# Reading an antibody interface with a MerR family regulator

A methionine, flanked in sequence by acidic residues, lies on a helix of a MerR family transcriptional regulator from Salipiger. That protein was the target, and the starting antibody Fv gathered heavy-chain aromatic rings around this methionine. Every structure and binding outcome described here was computed, and none was measured.

Target sequence: MRIAEFARATGFPVDTLRYYEKIGLIDPPLRDSAGHRVYGDAELRWAEFLHRLRTTGMSISEMLAYARARAEGDATAPERAEMLRQHRAEVAARVANLQECLSVLDTKIATYEAMMSDAKGPDHAAPDHRDQRGTRPQAAE

Starting antibody: VH: EVTLKESGPALVKPTQTLTLTCTFSGFSLSTSKMQAGWIRQPPGKALEWLANIWWFGVEDYNPSLKNRLTISKDTSKNQVVLTMTNMDPVDTATYYCARIKGSRFDVWGQGTMVTVSS VL: DIQMTQSPSSLSASVGDRVTITCLASEDINSYLAWYQQKPGKAPKLLIYAASSLESGVPSRFSGSGSGTDYTLTISSLQPEDFATYYCQQSDFVLWTFGGGTKVEIK

Numbering is sequential along each chain. Residues labelled heavy or light belong to the antibody.

## 1. Heavy position 56

The first substitution was heavy phenylalanine 56 to tyrosine, in CDR-H2, where the ring lay against target Ala65, Ala69, Glu79 and Met83. Predicted affinity was far lower, and the starting antibody remained the working design. No reliable pose emerged, but the added hydroxyl may have been hard to accommodate on this largely nonpolar patch.

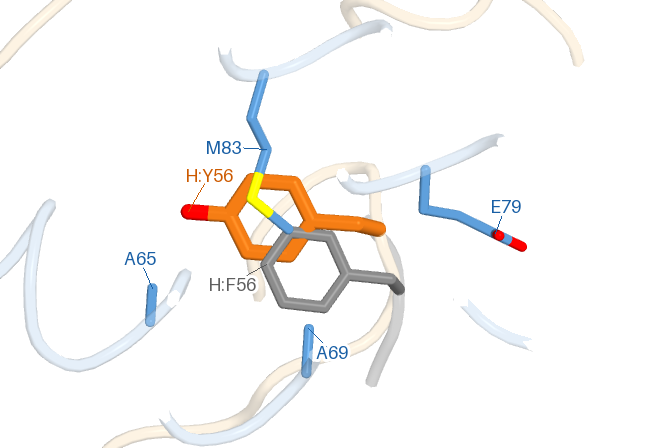
Heavy phenylalanine 56 (gray) to tyrosine (orange), with target Ala65, Ala69, Glu79 and Met83 in blue. In every panel, a dashed line is a polar contact in that particular model; the text counts only contacts that most of the models share.

## 2. Heavy position 36

Heavy alanine 36 to valine enlarged a CDR-H1 residue that had no lasting contact with the target. Predicted affinity was essentially unchanged, so alanine stayed. Valine made no steady contact either, which probably explains the indifference.

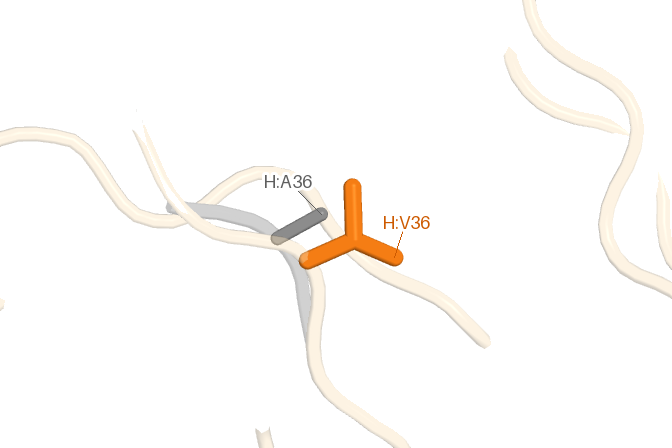
Heavy alanine 36 to valine, with no target residue near enough to draw.

## 3. Heavy positions 58 and 103, light position 93

This variant combined heavy valine 58 to leucine, heavy serine 103 to asparagine and light phenylalanine 93 to tyrosine. The valine had rested on target Ala65 and Arg68, the serine had grazed target Ser59 and Glu62, and the phenylalanine had met target Tyr19 and Ile60. Predicted affinity was higher, and all three substitutions entered the working design.

Heavy Leu58 and light Tyr93 kept their predecessors' partners. Heavy Asn103, in CDR-H3, hydrogen-bonded to target Ser59, Ser61 and Glu62. Nearby, light Val94 reached target Ser61, while light Tyr32 lost its hydrogen bond to target Glu62. An amide that both donates and accepts hydrogen bonds plausibly suited this polar patch, although no single substitution can be credited.

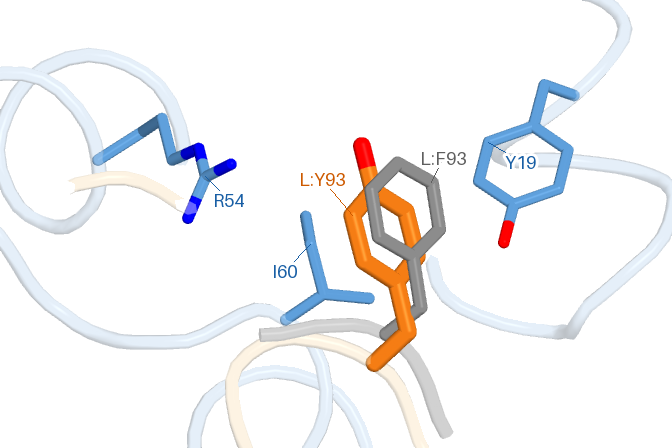
Light phenylalanine 93 to tyrosine, with target Tyr19, Arg54 and Ile60.

## 4. Light position 32

Next came light tyrosine 32 to isoleucine, in CDR-L1. The tyrosine had covered target loop residues Gly57, Met58 and Ser59, hydrogen-bonding to the glycine's backbone. With higher predicted affinity, this variant became the working design.

Isoleucine touched only target Ser59, but light Asn30 now lay against target Arg54 and bonded to its backbone, and heavy Arg104 formed a salt bridge with target Glu90. Removing the bulky ring may have let both chains settle more favorably.

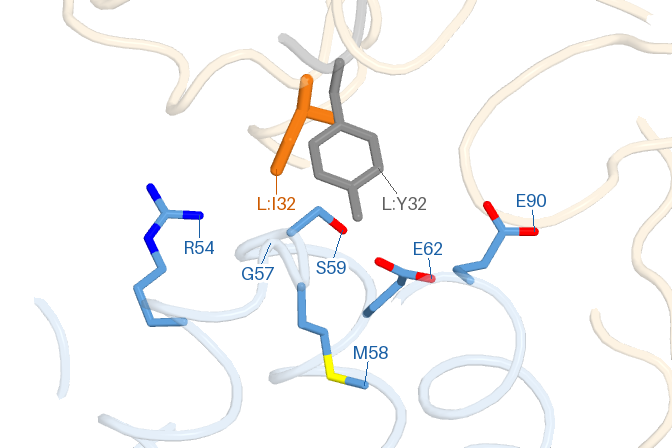
Light tyrosine 32 to isoleucine, with target Arg54, Gly57, Met58, Ser59, Glu62 and Glu90.

## 5. Heavy position 103

Heavy asparagine 103 to leucine replaced the amide bonded to target Ser59 and Glu62 with a hydrocarbon of similar size. The result was a much lower predicted affinity, and asparagine was retained. The variant could not be placed with confidence; leucine's inability to form side-chain hydrogen bonds was a likely cause.

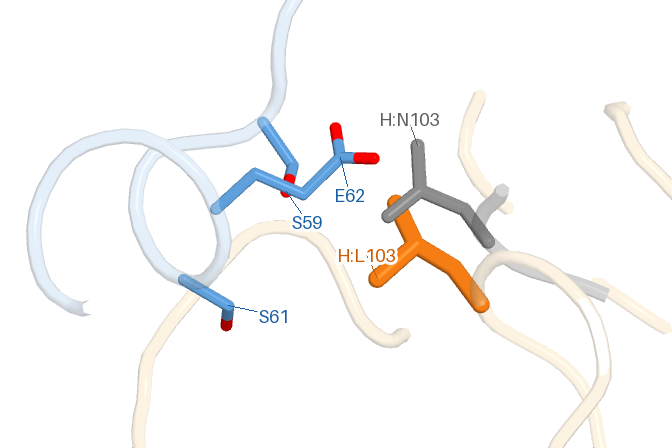
Heavy asparagine 103 to leucine, beside target Ser59, Ser61 and Glu62.

## 6. Heavy position 56, light positions 92 and 93

Heavy phenylalanine 56 to tryptophan accompanied light aspartate 92 to glutamate and light tyrosine 93 to phenylalanine. Heavy Phe56 had touched target Glu79 and Met83, and light Tyr93 had touched target Tyr19. Light Asp92, in CDR-L3, had a salt bridge to target Arg54 and backbone hydrogen bonds to target Ile60 and Ser61. Predicted affinity came out far lower, and the variant was dropped.

The new residues preserved these contacts, and heavy Trp56 also reached target Ala65. However, heavy Trp54 lost target Glu62 and Ala65, and heavy Lys33 lost its backbone bond to target Gln86. The larger ring may have displaced its neighbors, though its effect was not isolated.

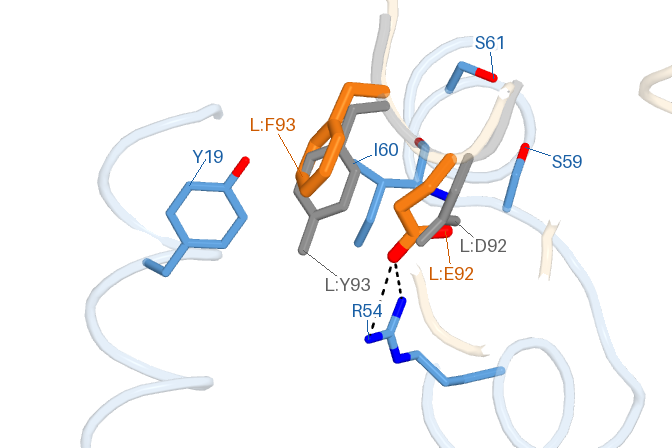
Light aspartate 92 to glutamate and light tyrosine 93 to phenylalanine, with target Tyr19, Arg54, Ile60 and Ser61.

## 7. Heavy positions 56, 60 and 104

Three heavy-chain substitutions came together: phenylalanine 56 to leucine, aspartate 60 to asparagine and arginine 104 to tyrosine. The ring had contacted target Glu79 and Met83, while the charged residues had paired with target Arg68 and Glu90, respectively. Much lower predicted affinity left the working design as it was. No dependable pose was found, so the loss of an aromatic face and of complementary charges is only a plausible explanation.

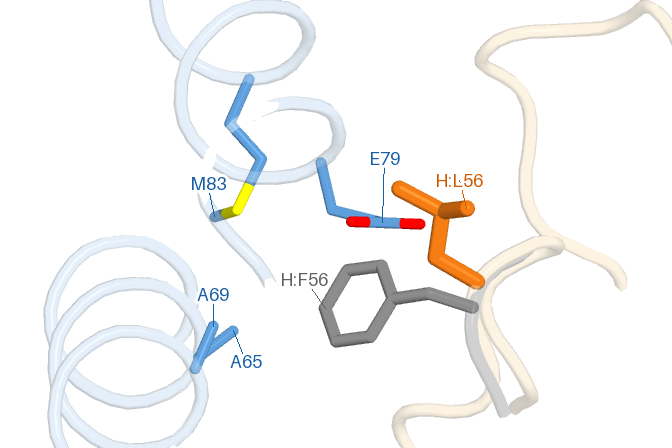
Heavy phenylalanine 56 to leucine, laid onto the earlier pose beside target Ala65, Ala69, Glu79 and Met83.

## 8. Light position 30

Light asparagine 30 to aspartate put a charge on the residue that touched target Arg54 and bonded to its backbone. Predicted affinity was lower, so asparagine stayed. Aspartate gained a salt bridge to that arginine but lost the backbone bond. Its side chain lacks a hydrogen-bond donor, and the new charge pair apparently did not compensate.

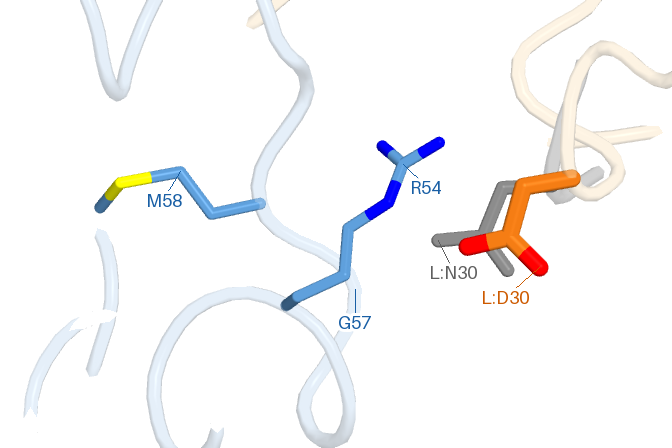
Light asparagine 30 to aspartate, with target Arg54, Gly57 and Met58.

## 9. Light position 92

Light aspartate 92 to leucine altered the residue linking target Arg54 with the backbone of target Ile60 and Ser61. This variant had far lower predicted affinity and was set aside. Its pose was uncertain, but a nonpolar branch probably could not satisfy the polar groups around the former carboxylate.

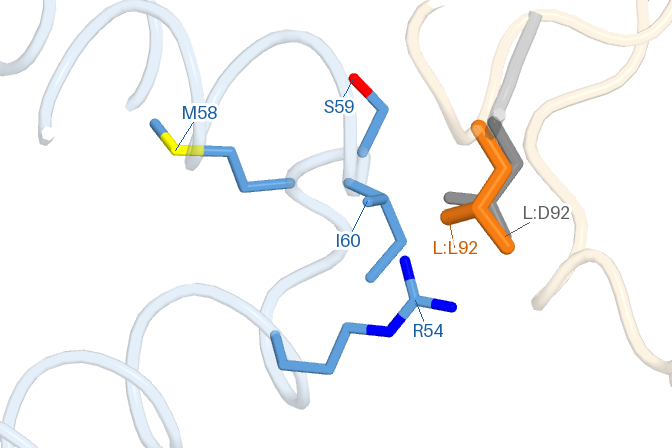
Light aspartate 92 to leucine, laid onto the earlier pose near target Arg54, Met58, Ser59 and Ile60.

## 10. Heavy position 35

Heavy glutamine 35 to arginine changed a CDR-H1 residue with no persistent target contact. Predicted affinity was higher, and arginine joined the working design. It only brushed target Glu62, while light Ser91 lost a backbone hydrogen bond to target Ser61. These contacts do not explain the gain, although attraction to the glutamate's negative charge may have contributed.

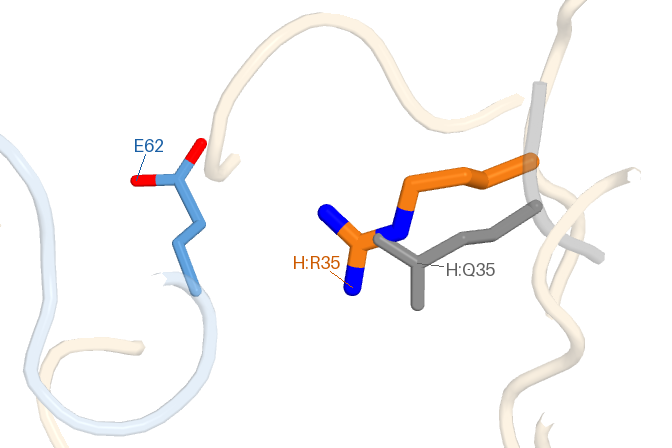
Heavy glutamine 35 to arginine, near target Glu62.

## 11. Heavy positions 58 and 60, light position 92

This variant carried heavy leucine 58 to phenylalanine, heavy aspartate 60 to glutamate and light aspartate 92 to proline. The leucine had lain on target Ala65 and Arg68; the aspartates had paired with target Arg68 and Arg54, respectively. Predicted affinity proved far lower, and none was kept.

Both salt bridges disappeared, as heavy Glu60 bonded to target Ser61 and light Pro92 retained only a backbone bond to target Ile60. Heavy Phe58 additionally reached target Leu64, and heavy Arg35 paired with target Glu62, but the losses seemingly outweighed such gains.

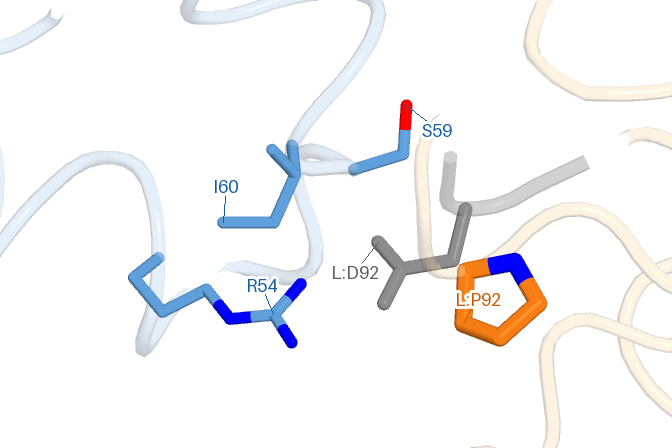
Light aspartate 92 to proline, with target Arg54, Ser59 and Ile60.

## 12. Heavy position 103

Heavy asparagine 103 to leucine recurred, now alongside heavy Arg35. The amide had still been bonded to target Ser59 and Glu62. Again predicted affinity was much lower, and asparagine remained. Leucine touched both residues without hydrogen bonding and the pose shifted, suggesting that filling this space was not enough.

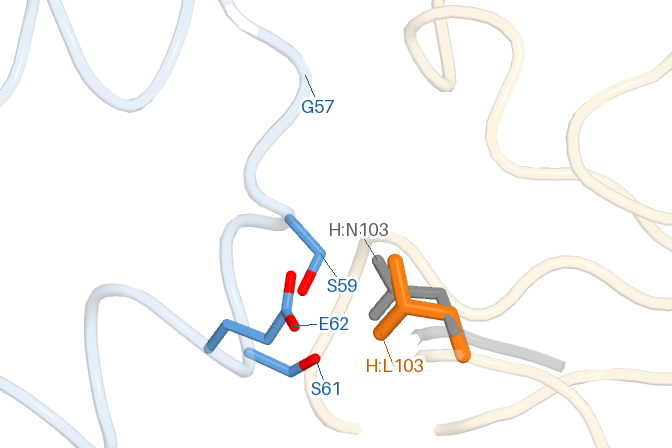
Heavy asparagine 103 to leucine, with target Gly57, Ser59, Ser61 and Glu62.

## 13. Light position 92

Light aspartate 92 to serine put a small, neutral side chain in place of the charged partner of target Arg54. Lower predicted affinity meant that aspartate was retained. Serine hydrogen-bonded to the arginine, but the salt bridge and the backbone bond to target Ser61 were gone. Heavy Asp60 also parted from target Arg68, and light Tyr93 moved from target Tyr19 to Ile60. Polarity without charge appeared to be only a partial substitute.

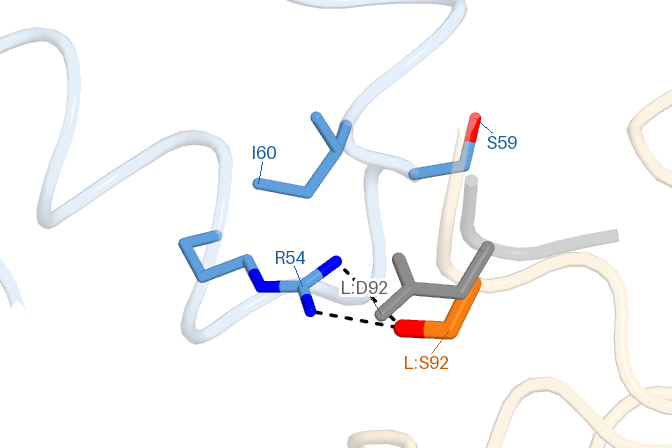
Light aspartate 92 to serine, with target Arg54, Ser59 and Ile60.

## 14. Heavy positions 58 and 104, light position 32

Heavy leucine 58 to aspartate came with heavy arginine 104 to asparagine and light isoleucine 32 to proline. The leucine had touched target Ala65 and Arg68, the arginine target Glu90, and the isoleucine target Ser59. Predicted affinity was far lower, and the working design stood. Without a trustworthy pose, the possible costs of lost packing, a lost charge pair and a constrained loop could not be separated.

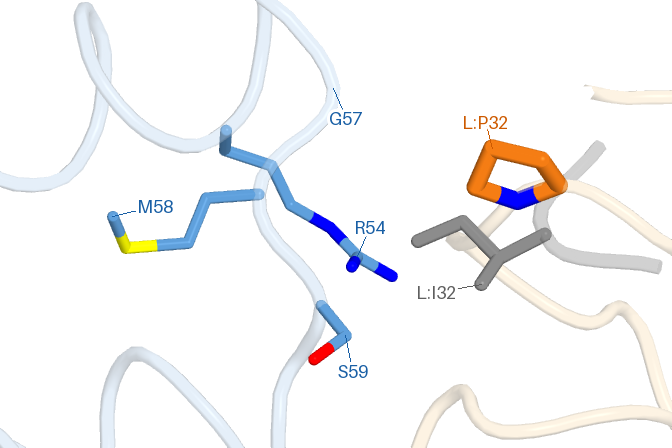
Light isoleucine 32 to proline, laid onto the earlier pose beside target Arg54, Gly57, Met58 and Ser59.

## What the predictions favored

Variant 10 was best overall, with far higher predicted affinity than the start and a confidently modelled interface. It carried heavy Arg35, Leu58 and Asn103, and light Ile32 and Tyr93.

Final antibody: VH: EVTLKESGPALVKPTQTLTLTCTFSGFSLSTSKMRAGWIRQPPGKALEWLANIWWFGLEDYNPSLKNRLTISKDTSKNQVVLTMTNMDPVDTATYYCARIKGNRFDVWGQGTMVTVSS VL: DIQMTQSPSSLSASVGDRVTITCLASEDINSILAWYQQKPGKAPKLLIYAASSLESGVPSRFSGSGSGTDYTLTISSLQPEDFATYYCQQSDYVLWTFGGGTKVEIK

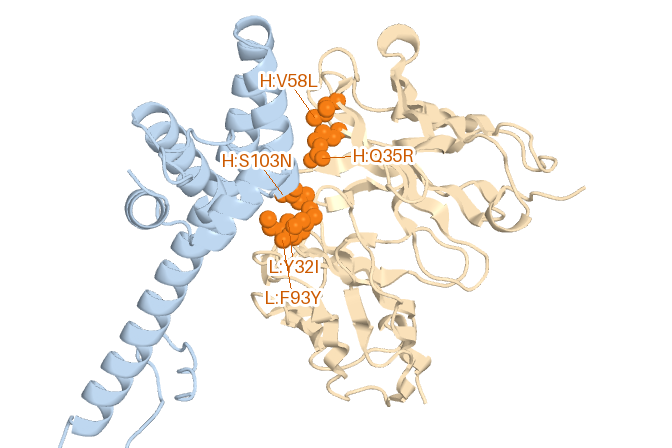
The final complex, with the target pale blue, the antibody pale orange and the changed side chains as orange spheres.

The predictions favored aromatic heavy Trp54, Trp55 and Phe56 around target Met83, with an aliphatic residue at heavy 58 beside target Ala65. They preferred amides at heavy 103, facing target Ser59 and Glu62, and at light 30, facing the backbone of target Arg54. Isoleucine was favored over tyrosine at light 32, and arginine over glutamine at heavy 35.

Complementary charges completed the modelled interface: light Asp92 with target Arg54, heavy Asp60 with target Arg68, and heavy Arg104 with target Glu90. Only the first of these was tested alone. The substitutions to avoid, by these predictions, were those that added a hydroxyl to heavy Phe56, made heavy 103 nonpolar, made light 30 acidic or removed the carboxylate at light 92.